# Side-chain changes in a minibinder against a Pedobacter DUF1653 domain-containing protein

Target, a DUF1653 domain-containing protein from Pedobacter (possibly a single domain of it): MMGESFHFKLRGAIYEVIPEEENTYTIFKMGAEYLQILKNSNHKWMRIDYKTDLPVVEENDEVEDIGAVIDQHFLK

Starting binder, 81 residues: MSEEERRRELDEEIAKVRAMIGIALARLRDVHWQFRAVKAEYEASGSPELRAELERLRSQIKYYLRQLYRLRQMRRELKAQ

Computed backbone of the complex, before any changes:
Amino acid sequence: MMGESFHFKLRGAIYEVIPEEENTYTIFKMGAEYLQILKNSNHKWMRIDYKTDLPVVEENDEVEDIGAVIDQHFLK
Amino acid sequence: MSEEERRRELDEEIAKVRAMIGIALARLRDVHWQFRAVKAEYEASGSPELRAELERLRSQIKYYLRQLYRLRQMRRELKAQ
Repeated sequence: MMGESFHFKLRGAIYEVIPEEENTYTIFKMGAEYLQILKNSNHKWMRIDYKTDLPVVEENDEVEDIGAVIDQHFLK
Repeated sequence: MSEEERRRELDEEIAKVRAMIGIALARLRDVHWQFRAVKAEYEASGSPELRAELERLRSQIKYYLRQLYRLRQMRRELKAQ
């Protein structure tokens, strides 16, 4: 289910979350397009690589932190 | 047509599609923002006019999501050449 957009502050930066379909979200940081992330079938948050359009297998604390905020936001 | 010219033309087409994706994302962001503002006002008043505006904004969100889907698919196809 697609939620409403929202914004939040994390470590001094303002992020905006724009929901898309299929657990995919476009993230703006300080007003600029920044990341596209998705939550996969194993409930892991991953960024989508701009060049390949595929989820990236990597360790990315920022993506995990953004994803946790998204998870918390939509629990309500 | 030389290989270099063909590659340059393909790169230019990919760049155009990327620019169109950026525009569609900016429009989607704006519509989400408008939806949130109108929804807050609707919750306070129950106005039928505001309810109609929310329905229009939901349709716009779906429109830009479809545009993003098409544009990203086009970009993938171009990159596969």

The site comprised target strands and loops, where the hydrophobic I18 and F28 lay among the acidic E4, E16, E20, E33 and D53. On helix 1 of the starting binder, L25, L28 and R29 covered the strands, while H32, F35, R36 and K39 met target E4 and S5. On helix 2, L65 rested against target M2 and E20, and R72 and R75 formed salt bridges with target E20 and D53, respectively.

Nothing was measured in the laboratory: all structures and outcomes were computed predictions. Each design was made from and compared with the current lead, initially the starting binder.

## 1. I14R and H32R

When changed by I14R and H32R, the binder was predicted to bind far less strongly. On helix 1, I14 had made no stable target contact, whereas H32 had rested against target S5. The variant could not be placed reliably on the target. Arginine may have been too long for position 32, but neither change was tested alone, and both were discarded.

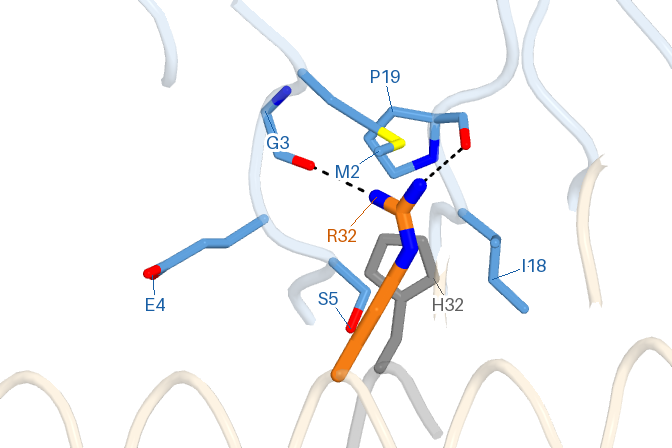
H32R, with the old side chain in gray, the new one in orange, and target M2, G3, E4, S5, I18 and P19 in blue. Only one of the repeated predictions is pictured each time, with dashes for its possible hydrogen bonds; a bond that most other predictions lack is treated as absent in the text.

## 2. R29K and R36E

The modelled interaction of the R29K, R36E variant lost much of its strength against the current lead. Binder R29 had paired with target E16 and lain across I18 and F28, while binder R36 had hydrogen-bonded to the backbone of target S5. No dependable binding geometry remained. Lysine preserved the charge at 29, but glutamate at 36 removed a hydrogen-bond donor and brought negative charge near target E4. Either change could have contributed.

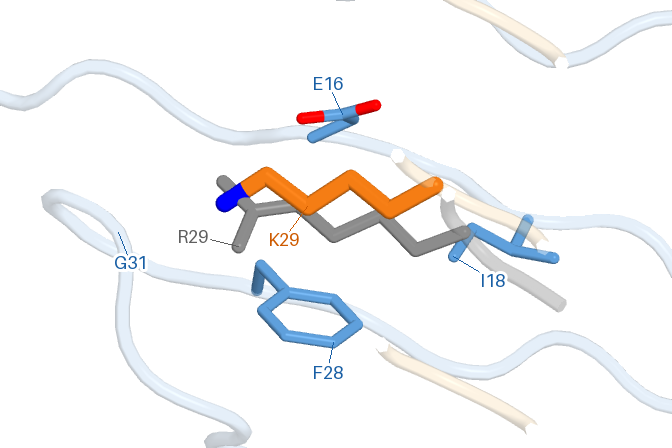
R29K beside target E16, I18, F28 and G31.

## 3. H32L and R75Y

With H32L and R75Y, the design ranked far below the current lead in predicted binding. The changes affected separate parts of the site: H32 on helix 1 had touched target S5, and R75 on helix 2 had paired with target D53. Leucine lacks histidine's polar ring and tyrosine lacks arginine's charge, so both regions may have suffered, although the new contacts could not be established.

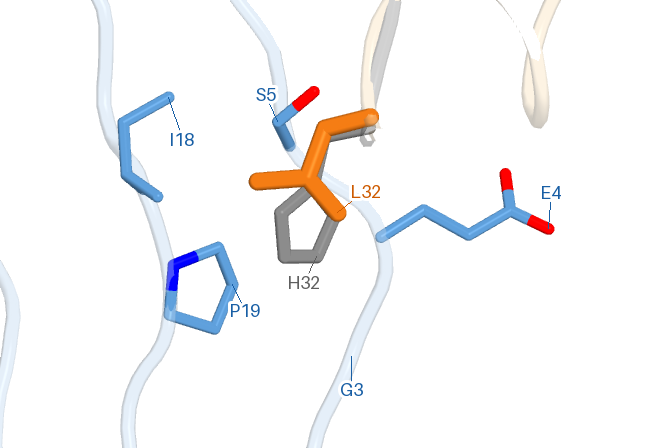
H32L, superimposed on the current lead's pose, near target G3, E4, S5, I18 and P19.

## 4. Q34K

Q34K essentially left predicted binding as it was. Neither glutamine nor lysine made a persistent target contact from this helix 1 position. An extra positive charge away from the interface apparently offered little, even against an acidic site, and the change was not carried forward.

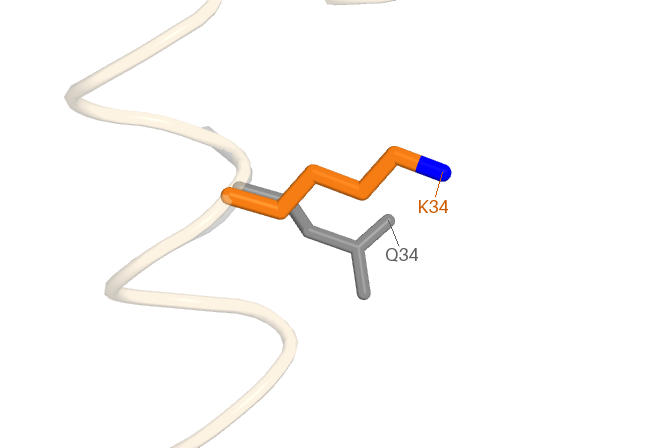
Q34K, with no target residue near enough to be drawn.

## 5. R29M

Upon R29M, the complex was predicted to form less readily, and its geometry became uncertain. Methionine could in principle cover target I18 and F28, as the arginine had, but it cannot form a salt bridge with target E16. This single change suggested that hydrophobic contact alone was insufficient at binder position 29, and arginine was retained.

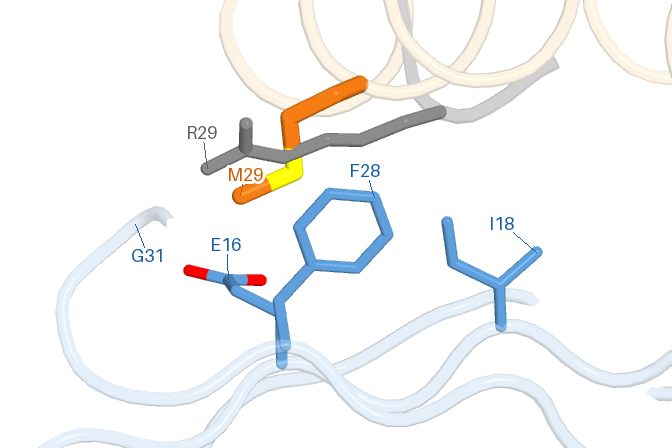
R29M with target E16, I18, F28 and G31.

## 6. L25N and K79D

Carrying L25N and K79D, the binder was expected to bind much less strongly. L25 on helix 1 had sat against target T26 and E33, and K79 on helix 2 had hydrogen-bonded to the backbone of target Y50 and K51. No reliable complex emerged. Asparagine may have packed poorly on the strands, and aspartate may have been repelled by target D53, but the two effects were not separated.

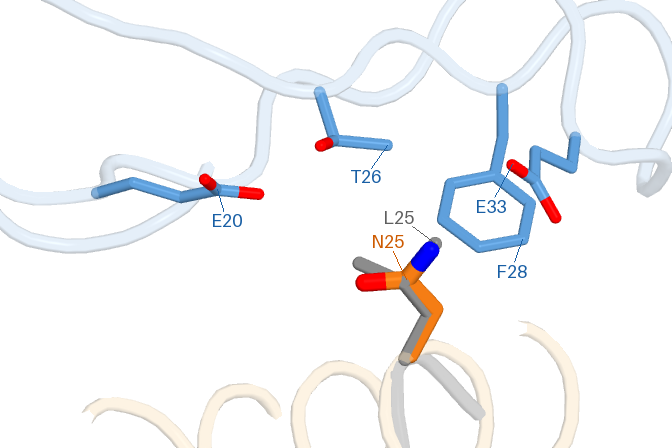
L25N, overlaid on the current lead's pose, with target E20, T26, F28 and E33.

## 7. L28F and K39R

The computed interaction of the L28F, K39R variant was far weaker than that of the current lead. On helix 1, L28 had contacted target I18, and K39 had formed a salt bridge with target E4. Both changes kept the chemical class of the side chain, yet the binder's placement became uncertain. The added bulk of one or both may have disturbed a close fit.

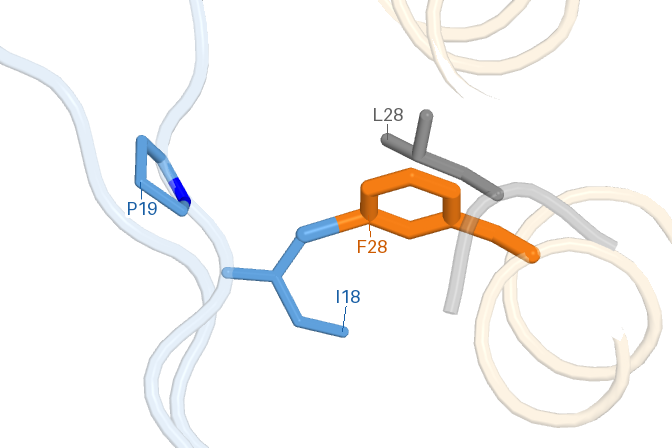
L28F next to target I18 and P19.

## 8. H32E

With H32E alone, the design fell far below the current lead in predicted binding. Histidine had lain against target S5, and the glutamate variant had no well-defined bound position. Repulsion from target E4 was plausible, as was the loss of the ring's fit. The latter would also agree with the arginine and leucine designs, although each of those carried a second change.

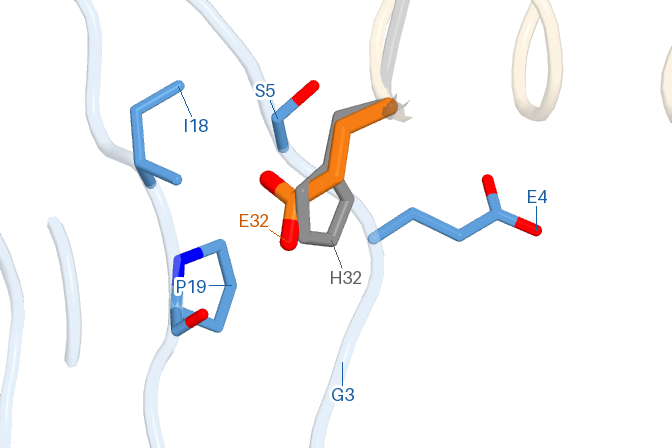
H32E, placed on the current lead's pose, among target G3, E4, S5, I18 and P19.

## 9. K79L

In effect, K79L left modelled binding unchanged. The lysine, near the end of helix 2, had donated hydrogen bonds to the backbone of target Y50 and K51, whereas leucine only grazed target K51, T52 and D53. Binder R18 took up hydrogen bonds to the same stretch of backbone, which may have offset the loss. The current lead kept K79.

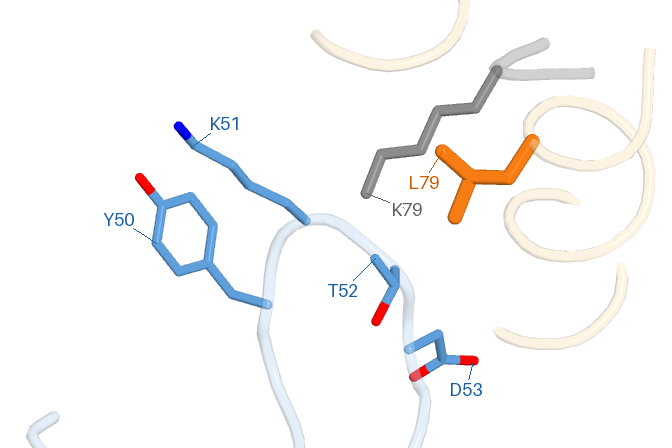
K79L alongside target Y50, K51, T52 and D53.

## 10. R18P and R76D

After R18P and R76D, the complex was expected to form far less readily. Binder R18 had leaned on target Y50, and binder R76 had made only marginal contact with target D53. The variant's contacts could not be assigned. Proline may have distorted helix 1, while aspartate on helix 2 would have placed a like charge near target D53.

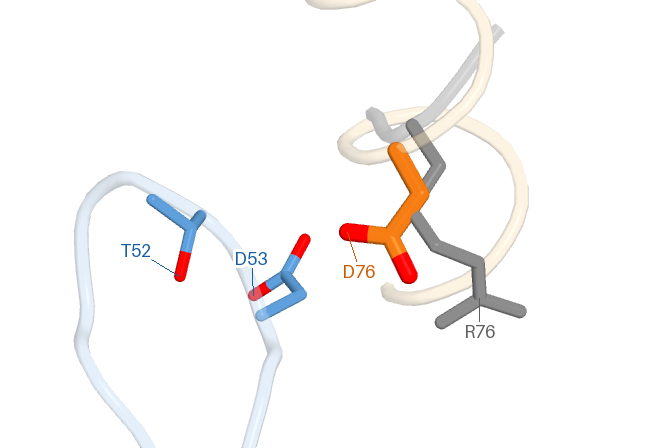
R76D, superimposed on the current lead's pose, near target T52 and D53.

## 11. R29A and H32V

Changed by R29A and H32V, the binder was predicted to hold the target far less strongly, and it could not be positioned with confidence. Alanine is too short to replace the contacts of R29 with target E16, I18 and F28. Valine removed the ring beside target S5 and is also a poor helix former. The result agreed with the earlier single changes at both positions.

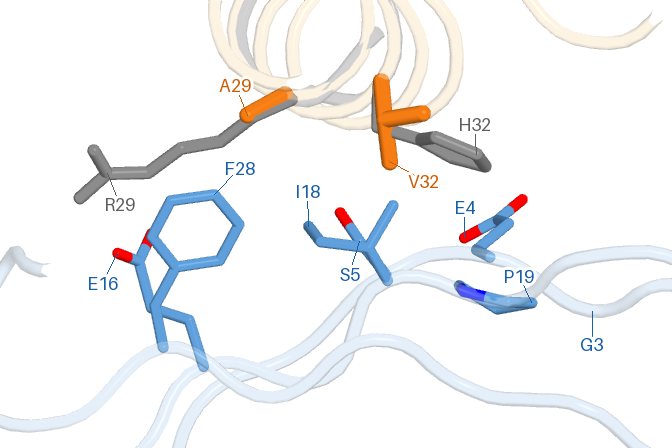
R29A and H32V, overlaid on the current lead's pose, with target E4, S5, E16, I18 and F28 among the residues drawn.

## 12. R18S and R36K

The predicted interaction of the R18S, R36K variant gained greatly in strength over the current lead. Binder S18 only brushed target Y50, against which the arginine had packed. Binder K36 hydrogen-bonded to target S5, replacing the packing and backbone hydrogen bond of R36.

Elsewhere, binder L25 reached target F28, and binder Y69 packed against target E21 and hydrogen-bonded to E22. Binder K79 lost its bond to the backbone of target K51. These scattered differences suggested that the helices had settled differently, perhaps helped by the smaller residue at 18, but neither change was isolated. This design became the current lead.

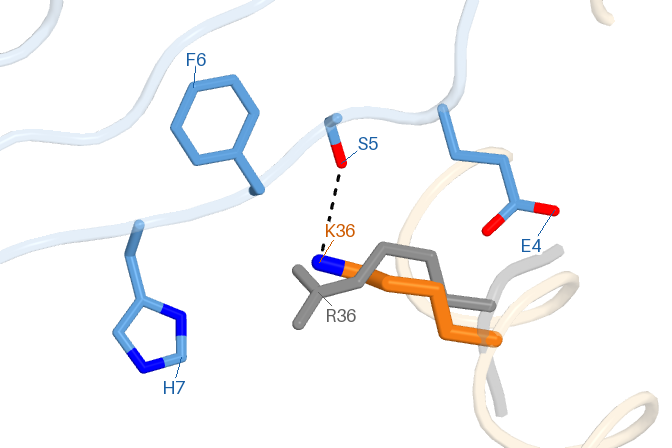
R36K beside target E4, S5, F6 and H7.

## 13. R75E

With R75E, the design ranked far below the new current lead in computed binding. The change replaced the helix 2 salt-bridge partner of target D53 with another acid, and no trustworthy arrangement of the complex was obtained. An attraction had probably become a repulsion, which pointed to a preference for positive charge at binder position 75.

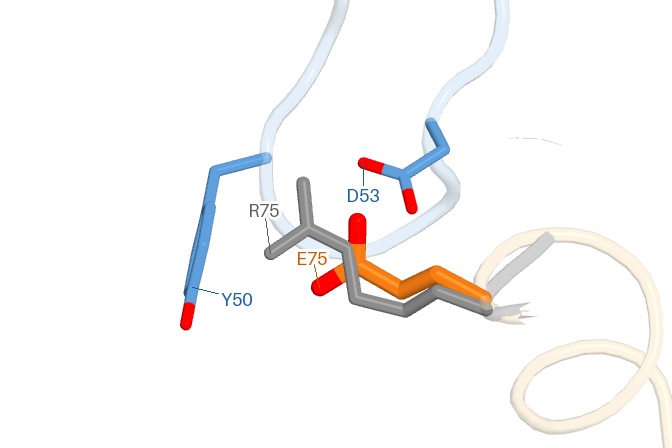
R75E, placed on the current lead's pose, with target Y50 and D53.

## 14. R29V and R75Y

The effect of R29V and R75Y was to reduce predicted binding sharply. The two binder arginines had formed salt bridges with target E16 and D53, respectively, and R29 had also covered target I18 and F28. The bound geometry was left unresolved. Neither neutral replacement could supply an ion pair, a likely cause in keeping with the other changes at these positions.

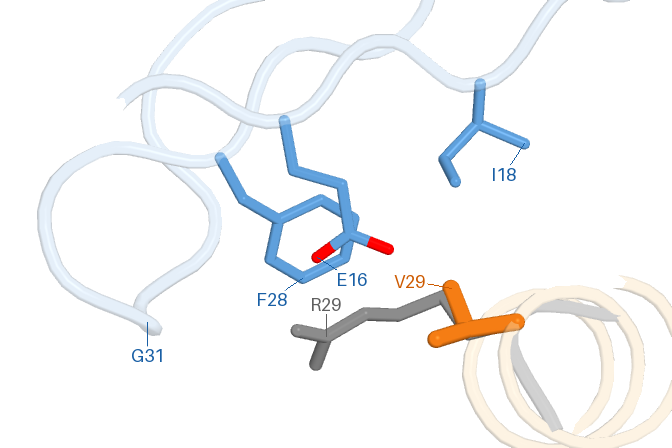
R29V, superimposed on the current lead's pose, near target E16, I18, F28 and G31.

## 15. I61M and R76Y

Upon I61M and R76Y, the modelled complex formed far less readily. On helix 2, I61 had no lasting target contact, while R76 in the current lead lay against target D53 and L54. Tyrosine may have suited that acidic spot less well, or methionine may have altered the binder's own packing. Without a reliable placement, the cause remained open.

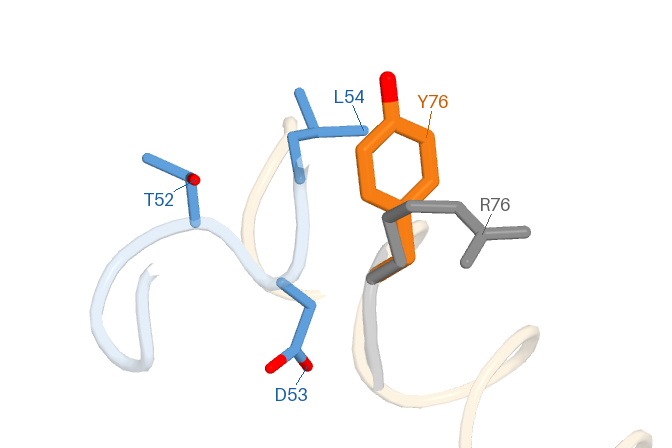
R76Y, overlaid on the current lead's pose, beside target T52, D53 and L54.

## 16. R29P and L65Y

Bearing R29P and L65Y, the binder was expected to bind far less strongly, and its position on the target was uncertain. Proline removed the partner of target E16 and probably disrupted helix 1. Tyrosine enlarged a helix 2 side chain that had contacted target M2 and E20. Because the proline alone could plausibly account for the loss, the design said little about position 65.

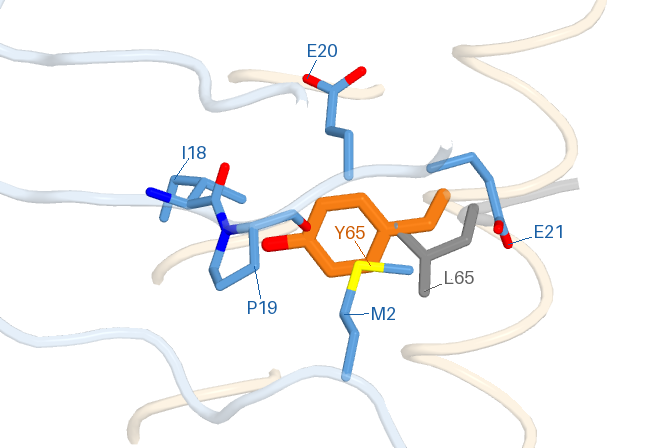
L65Y, placed on the current lead's pose, among target M2, I18, P19, E20 and E21.

## 17. L65I

The computed interaction of the L65I variant gained strength over the current lead. Isoleucine kept the leucine's contacts with target M2 and E20 and extended to E21. Along helix 2, binder L68 now met target E20, and binder R72 hydrogen-bonded to target Q36. Since leucine and isoleucine are isomers, the gain probably reflected shape and a better seating of the helix. This design became the current lead.

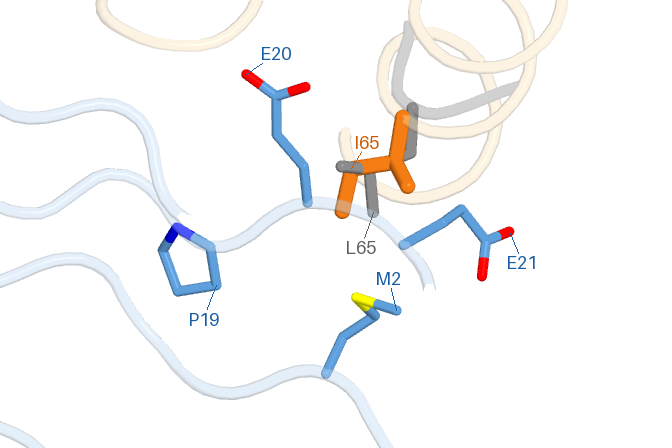
L65I with target M2, P19, E20 and E21.

## 18. K36R and I65K

With K36R and I65K, the design ranked above the current lead in predicted binding. The restored binder R36 kept a hydrogen bond to target S5 and regained both its packing and its backbone bond there. Binder K65 gave up target M2 and lay along P19, E20 and E21. Lysine may have suited this strand by packing through its aliphatic stem while bringing positive charge near the glutamates, although no salt bridge was seen. Both changes were kept, and their separate contributions were unknown.

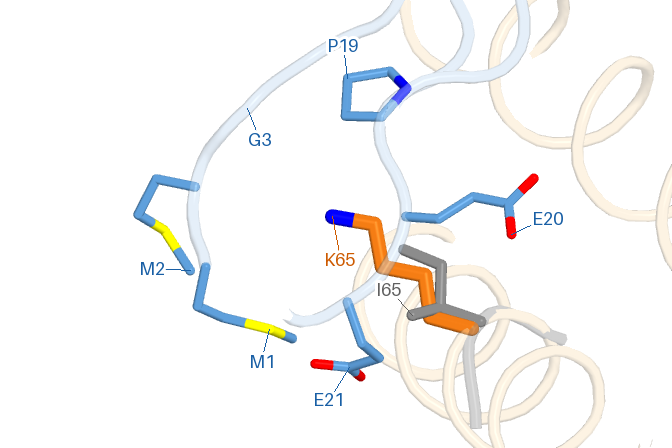
I65K near target M1, M2, G3, P19, E20 and E21.

## Final design and target preferences

Design 18 was the best overall: MSEEERRRELDEEIAKVSAMIGIALARLRDVHWQFRAVKAEYEASGSPELRAELERLRSQIKYYKRQLYRLRQMRRELKAQ

It was predicted to bind far more strongly than the starting binder. Because position 36 had returned to arginine, the only net changes were R18S and L65K.

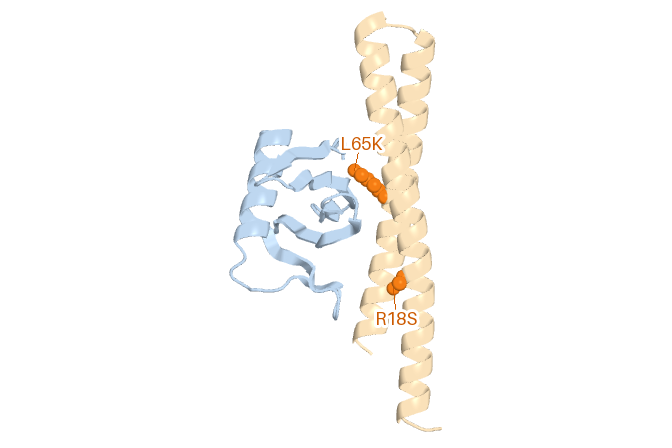
The final complex, with the target in pale blue, the binder in pale orange, and the side chains that differ from the start as orange spheres.

The predictions favored a binder that covered the target's hydrophobic strand residues and met the surrounding acids with basic side chains. On helix 1, this meant leucines at 25 and 28 over target F28 and I18, arginine at 29 paired with target E16, and histidine at 32 against target E4 and S5. In the final model, binder W33 also hydrogen-bonded to target E16, and binder F35 and K39 engaged target E4. Either arginine or lysine at 36 supplied a hydrogen bond to target S5.

On helix 2, the favored design paired R72 with target E20, set Y69 against target E21 and E22, and gathered R75, R76 and K79 around target D53. At binder position 65, isoleucine was preferred to leucine, and lysine ranked highest when accompanied by R36. The best designs also had serine at 18, although it was never tested alone. Single changes gave the firmest support for keeping binder R29, H32 and R75, whereas Q34K and K79L were tolerated.

The predictions argued against acidic residues at binder positions 32 and 75 and against removing the charge at 29. With less certainty, because these changes came in pairs, they also disfavored acids at 36, 76 and 79, proline within helix 1, a polar residue at 25, and added bulk at 28 or 39.